# Designing a minibinder against a TRAM domain-containing protein

The target is a TRAM domain-containing protein from metagenomes, possibly a single domain of it.

Target sequence: MGELQKLFLGEKLTVRVLPGRGGKPIGRLQDGRVILFDQDNPYWSILAPGQSVECHVKVMSENYIIVDPISEPEAAVIVHYPEEEDFPDIDMKPIIKDLEKMIKKVKGKNAEIVPRALLRIIQLEQLIIKILKRG

Starting binder sequence: SKYANLSPAEYERELDREAREAMKSIPGIPSAEVAIGMIARAARYLRDGSPKEREAGINYLQYVAQ

All structures and outcomes here are computed predictions, and none has been tested in the lab.

## Round 1: Y63R

Y63R, in the binder's third helix, is predicted to be damaging. An aromatic ring gives way to a flexible, positively charged side chain. Neither version can be placed reliably on the target, so contacts cannot explain the result. The starting design remains the baseline.

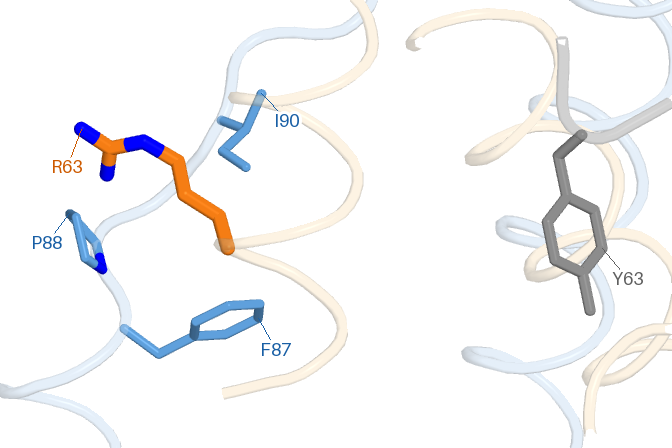
Y63R near target Phe87, Pro88 and Ile90, with the old side chain gray, the new one orange and target residues blue. Dashes in these pictures mark polar contacts in a single prediction; the text follows the consensus of the predictions, so the two can differ.

## Round 2: V34Q

V34Q, in the second helix, is predicted to be highly advantageous. The valine design has no dependable binding mode, whereas Gln34 lies against target Pro19 and Gly20 and hydrogen bonds to their backbone. Glycine leaves the main chain accessible, and glutamine offers reach and an amide that valine lacks, which plausibly helps anchor the binder. V34Q enters the baseline.

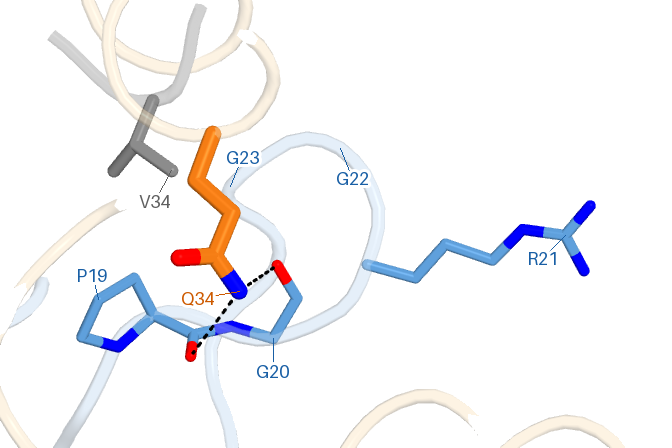
V34Q beside the target stretch from Pro19 to Gly23.

## Round 3: D16N

In the first helix, D16N is predicted to be advantageous. Asp16 only grazes target Asn63 and Tyr64, while Asn16 hydrogen bonds to Asn63 and rests against Tyr64. Binder Ile39 also picks up target Leu124. A neutral amide can both donate and accept hydrogen bonds and is easier to bury than a carboxylate, which may explain the closer fit. The baseline now carries V34Q and D16N.

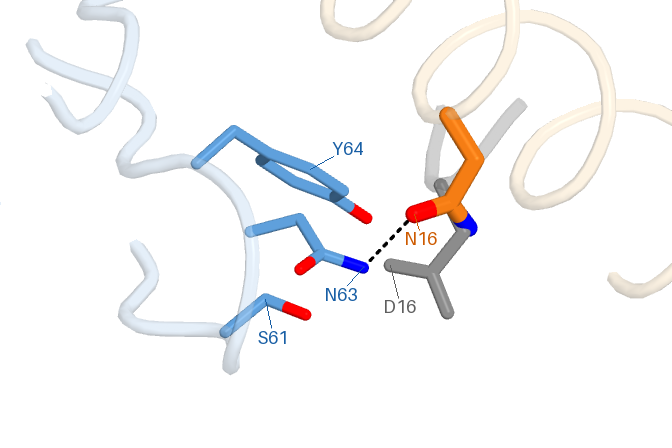
D16N with target Ser61, Asn63 and Tyr64.

## Round 4: A40L

A40L is predicted to be tolerated, with no net change. Ala40, in the second helix, has no lasting contact, but leucine reaches target Ile96, Leu99 and Glu100. Binder Ile36 also meets target Ile103, and binder Asn59 hydrogen bonds to target Gln51. Why these additions bring no benefit is unclear, and the baseline keeps alanine.

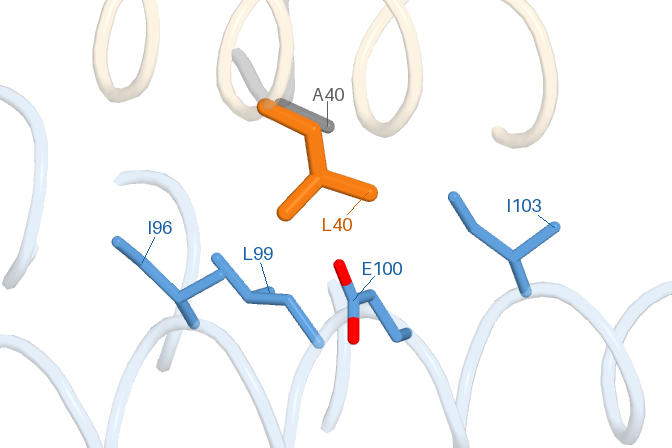
A40L with target Ile96, Leu99, Glu100 and Ile103.

## Round 5: Y11W

The prediction for Y11W, in the first helix, is damaging. Tyr11 brushes target Ile66, and the larger tryptophan finds no stable partner. Binder Glu33 and Gln34 also lose their hydrogen bonds to the backbone of target Gly22 and Pro19, respectively. The bulkier ring may disturb how the binder sits, so tyrosine stays.

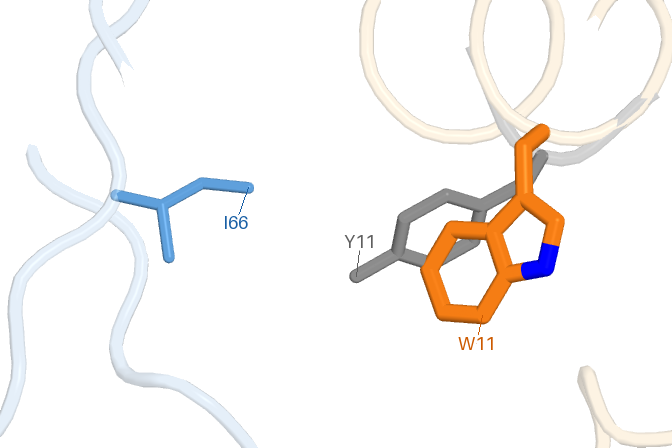
Y11W near target Ile66.

## Round 6: K52H

K52H, in the third helix, is predicted to be damaging. Lys52 forms a salt bridge with target Glu72. Histidine hydrogen bonds to that glutamate and touches target Ile46, but it is shorter and mostly uncharged at neutral pH. The lost charge pairing probably outweighs the new contact, and the baseline is unchanged.

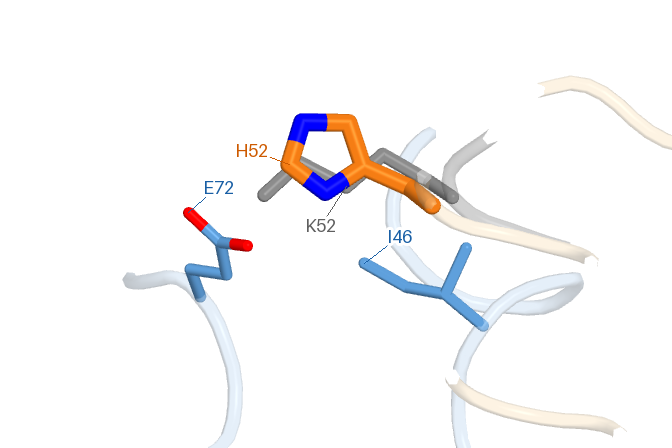
K52H with target Ile46 and Glu72.

## Round 7: Y63W

Y63W is predicted to be severely damaging. In the baseline, binder Tyr63 sits against target Pro19, Pro49 and Gly50. Tryptophan keeps these and adds Leu18, and binder Lys52 reaches target Ile46. However, binder Gln34 loses its packing against Pro19, and binder Met38 leaves Pro49. The larger ring seems to crowd its neighbors off the prolines they share, so Tyr63 is retained.

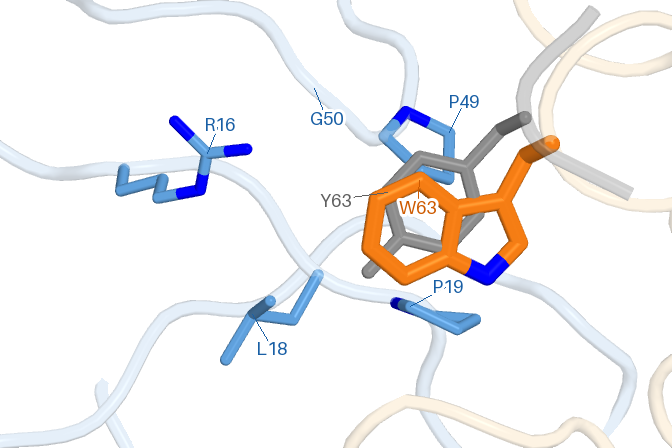
Y63W with target Leu18, Pro19, Pro49 and Gly50.

## Round 8: V64T

Also in the third helix, V64T is predicted to be damaging. Neither residue holds a consistent target contact here, so the contacts offer no explanation. Threonine has valine's shape with a hydroxyl in place of a methyl, which might suit nonpolar surroundings less well. Valine stays.

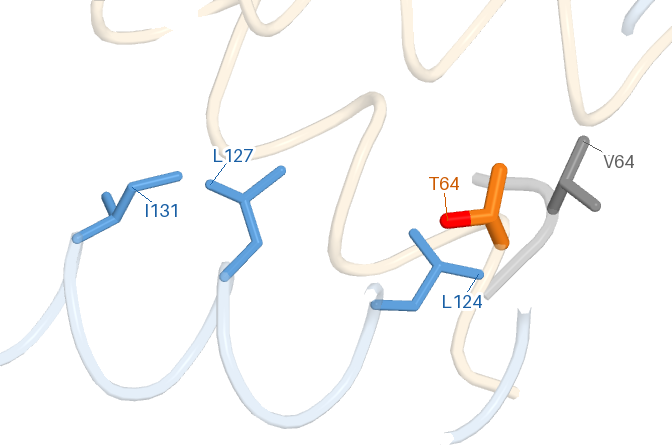
V64T near target Leu124, Leu127 and Ile131.

## Round 9: L15I

L15I, a conservative replacement in the first helix, is predicted to be damaging. Leu15 nestles against target Leu36 and Tyr64, and isoleucine holds neither. Binder Glu21 also loses contact with target Arg21. Isoleucine is similarly hydrophobic but branches closer to the backbone, so the problem is probably shape. The baseline keeps leucine.

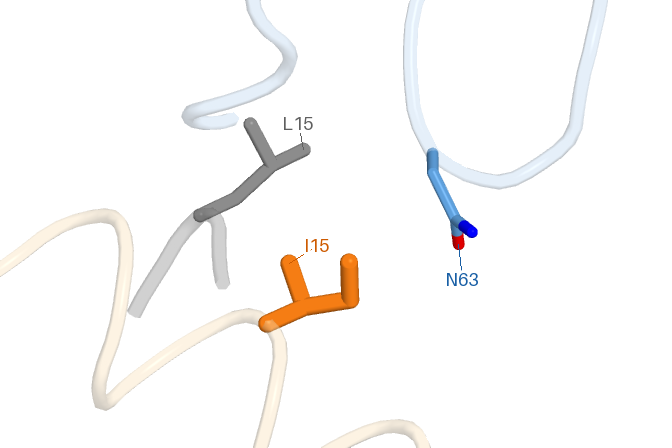
L15I near target Asn63.

## Round 10: E33Q

For E33Q, in the second helix, the predicted effect is damaging. Glu33 hydrogen bonds to the backbone of target Gly22, while glutamine makes no persistent contact. Binder Glu18 gains contact with target Arg21, but binder Gln34 slips off target Pro19. A carboxylate is a stronger acceptor than an amide and may hold this backbone better. Glu33 remains.

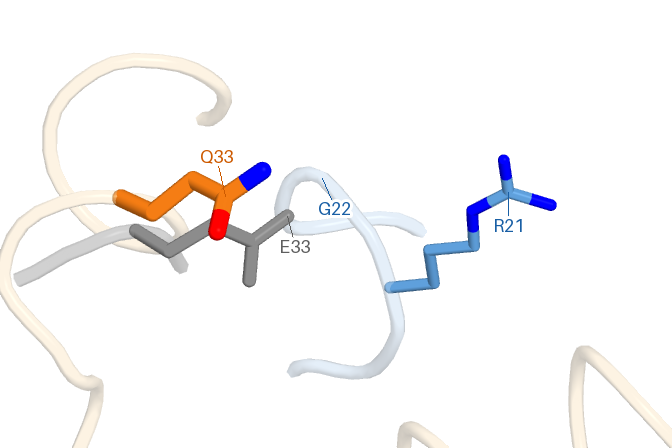
E33Q with target Arg21 and Gly22.

## Round 11: A19N

A19N, in the first helix, is predicted to be strongly damaging. Ala19 fits against target Val34 and Tyr64, whereas asparagine loses both and the binder shifts. Binder Gln34 now touches target Gly23, but binder Glu21 and Ala22 part from target Arg21 and Val34, respectively. This snug, nonpolar spot apparently cannot take a larger polar group, and the replacement is dropped.

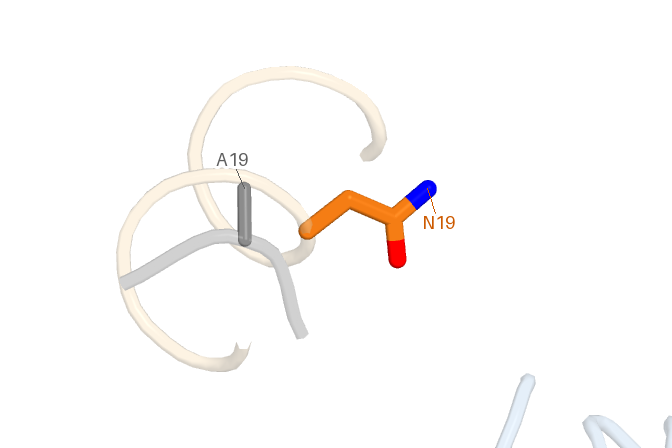
A19N, with no target residue close enough to be drawn.

## Round 12: Y45W

Y45W, in the second helix, is also predicted to be very damaging. Tyr45 leans on target Ser45 and hydrogen bonds to its backbone. With tryptophan, the binder can no longer be placed with any certainty. The missing hydroxyl, the extra bulk or both could be responsible. The baseline keeps tyrosine.

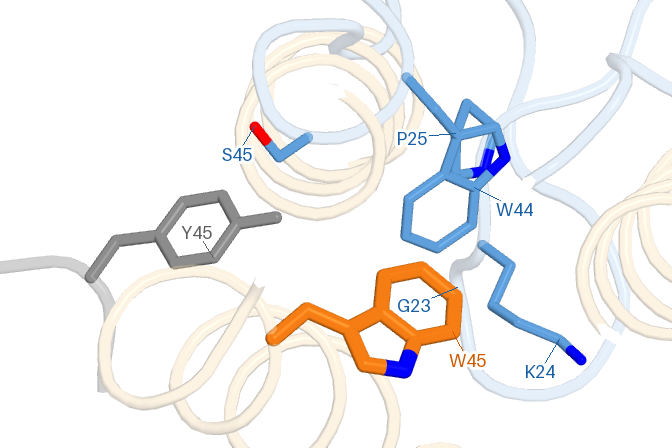
Y45W with target Lys24, Pro25, Trp44 and Ser45.

## Round 13: A22D

A22D, in the first helix, is predicted to be advantageous. Ala22 touches target Val34. Aspartate instead lies along target Arg21 and forms a salt bridge with it, while its backbone hydrogen bonds to target Arg28. Binder Asn16 gains hydrogen bonds to target Ser61 and the Asn63 backbone, and the backbone of binder Glu18 bonds to Arg21.

Close approaches between like charges also disappear: binder Lys2 and Arg17 with target Arg21, and Lys2 with target Lys24. An acid seems to complement this basic patch well. A22D joins V34Q and D16N in the baseline.

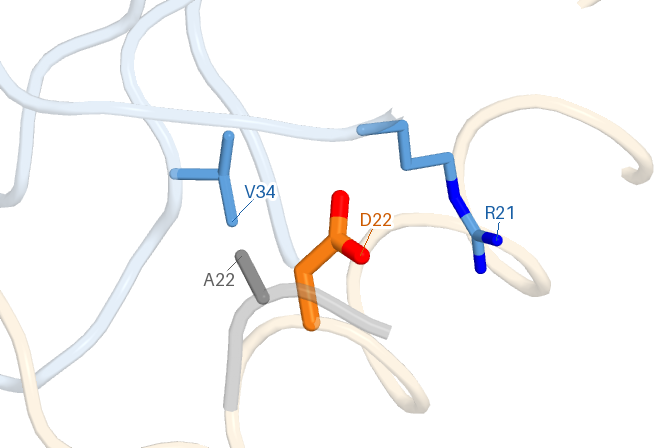
A22D with target Arg21 and Val34.

## Round 14: N59L

In the third helix, N59L is predicted to be highly damaging. Asn59 skims target Ala48, Pro49, Gln51 and Ala75, while leucine only skims Pro49. The binder moves, and although its Ala19 gains target Tyr64, its Glu18 and Arg20 lose target Arg21 and Asn63, respectively. Such light local contacts hardly explain so large an effect, though the shift may. Asparagine stays.

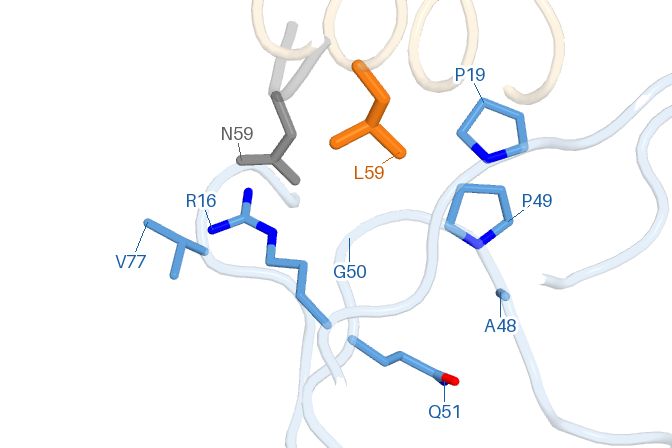
N59L with target Ala48, Pro49, Gly50 and Gln51.

## Round 15: A56S

A56S, in the third helix, is predicted to be tolerated, leaving the design about level. Serine keeps alanine's contact with target Ile46 and adds a hydrogen bond to the target's Ser45 backbone. As the binder shifts, its Gln34 and Tyr60 gain contact with target Pro19 and Leu47. Meanwhile, its Tyr45 and Gln34 lose their bonds to the Ser45 and Gly20 backbones, and its Ile39 leaves target Ile121. Gains and losses appear to cancel, and the baseline keeps alanine.

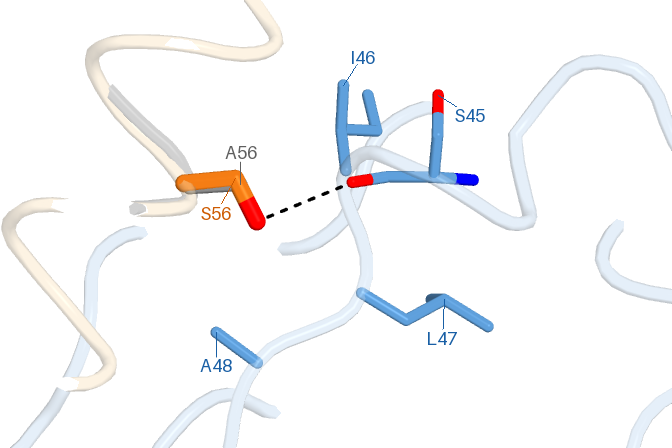
A56S with target Ser45, Ile46, Leu47 and Ala48.

## Round 16: E21Q

E21Q, in the first helix, is predicted to be tolerated, with essentially no effect. Both side chains make only glancing contact with target Arg21, though binder Pro30 loses target Pro19. This glutamate forms no salt bridge, which may be why its charge is dispensable. The replacement is not carried forward.

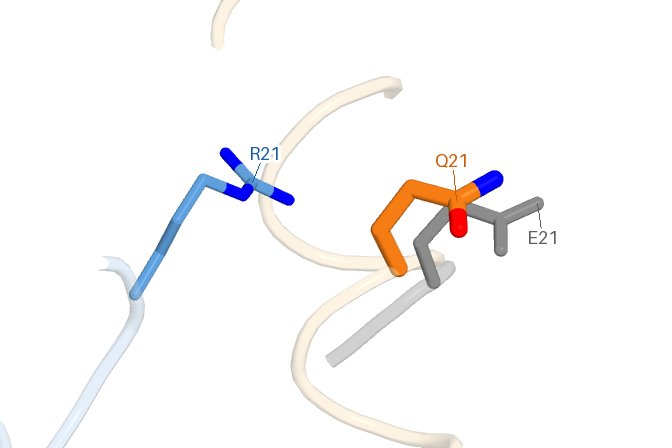
E21Q beside target Arg21.

## Round 17: K52I

K52I is predicted to be damaging. Isoleucine trades the binder's salt bridge with target Glu72 for contact with target Ile46. Elsewhere, binder Glu18 swaps its backbone bond to target Arg21 for a salt bridge, and binder Lys2 comes unfavorably close to that arginine. Binder Gln34 gains target Pro19, while binder Leu46 loses target Ile128. As with histidine, reaching Ile46 does not seem to repay the lost charge, so lysine remains.

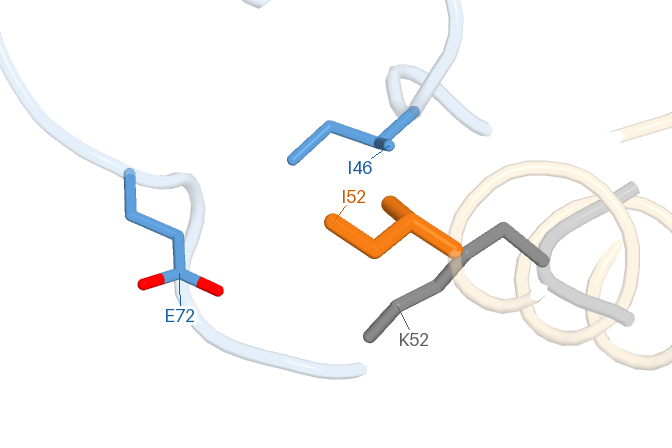
K52I with target Ile46 and Glu72.

## Round 18: A43V

In the second helix, A43V is predicted to be tolerated, neither helping nor hurting. Alanine touches target Ile96, while valine has no regular partner, and binder Leu46 and Leu61 both lose target Ile128. The contacts do not show why these losses cost so little. Ala43 stays in the baseline.

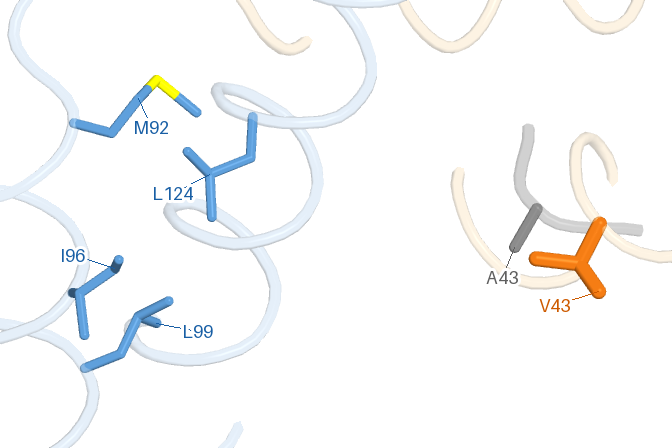
A43V with target Met92, Ile96, Leu99 and Leu124.

## Round 19: L15A

L15A is predicted to be severely damaging. Alanine still touches target Tyr64 but no longer reaches target Leu36. Binder Glu12 and Asn16 lose their hydrogen bonds to target Ser61, and Asn16 loses its bond to the Asn63 backbone. New contacts from binder Tyr3, Tyr11 and Glu18 to target Gln39, Ile66 and Lys24, respectively, do not compensate. Together with L15I, this suggests that leucine's reach and shape help seat the first helix. Leu15 is kept.

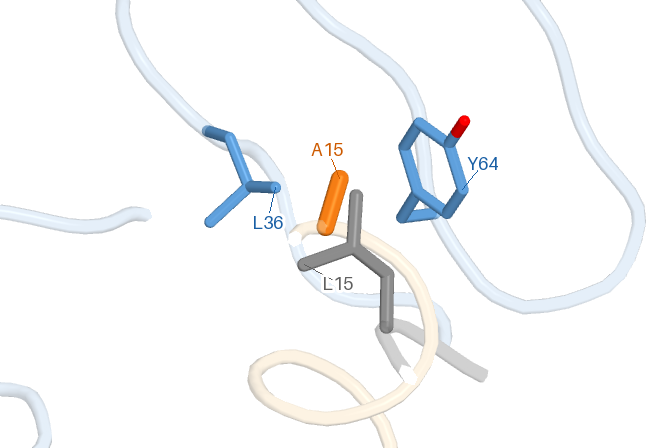
L15A with target Leu36 and Tyr64.

## What this target wants from a binder

The best design carries D16N, A22D and V34Q. It is predicted to be far better than the start, with a confidently modelled interface.

Final binder sequence: SKYANLSPAEYERELNREAREDMKSIPGIPSAEQAIGMIARAARYLRDGSPKEREAGINYLQYVAQ

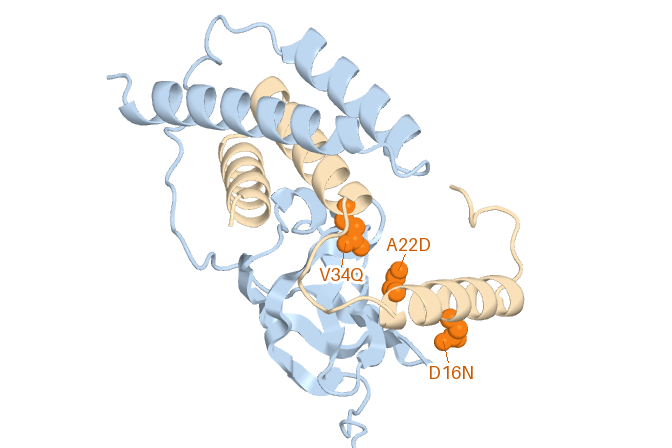
The final complex, with the target pale blue, the binder pale orange and the side chains that differ from the start as orange spheres.

Along the binder's first helix, the predictions favor leucine at 15 against target Leu36 and Tyr64, and a small nonpolar residue at 19 against target Val34. They also favor a neutral amide at 16 for target Ser61 and Asn63, and an acid at 22 for target Arg21.

In the second helix, they favor side chains that can bond to exposed target backbone: glutamine at 34 for Gly20 and tyrosine at 45 for Ser45. Glutamate is preferred to glutamine at 33, although its bond to Gly22 is not among the final contacts. In the third helix, they favor lysine at 52 opposite target Glu72, asparagine over leucine at 59, and tyrosine at 63 against target Pro19 and Pro49.

Binder Ile36, Ile39, Leu46, Ile58, Leu61 and Val64 cover a hydrophobic helical surface that includes target Leu99, Ile103, Ile121, Leu124 and Ile128. Of these binder positions only 64 is varied, and it prefers valine to threonine. Larger side chains nearby, at 40 and 43, bring no predicted gain.

The predictions argue against tryptophan at 11, 45 or 63, against shortening or reshaping Leu15, against a larger polar group at 19, and against giving up the charge at 52. Overall, they favor well-placed polar partners and a close fit over added bulk.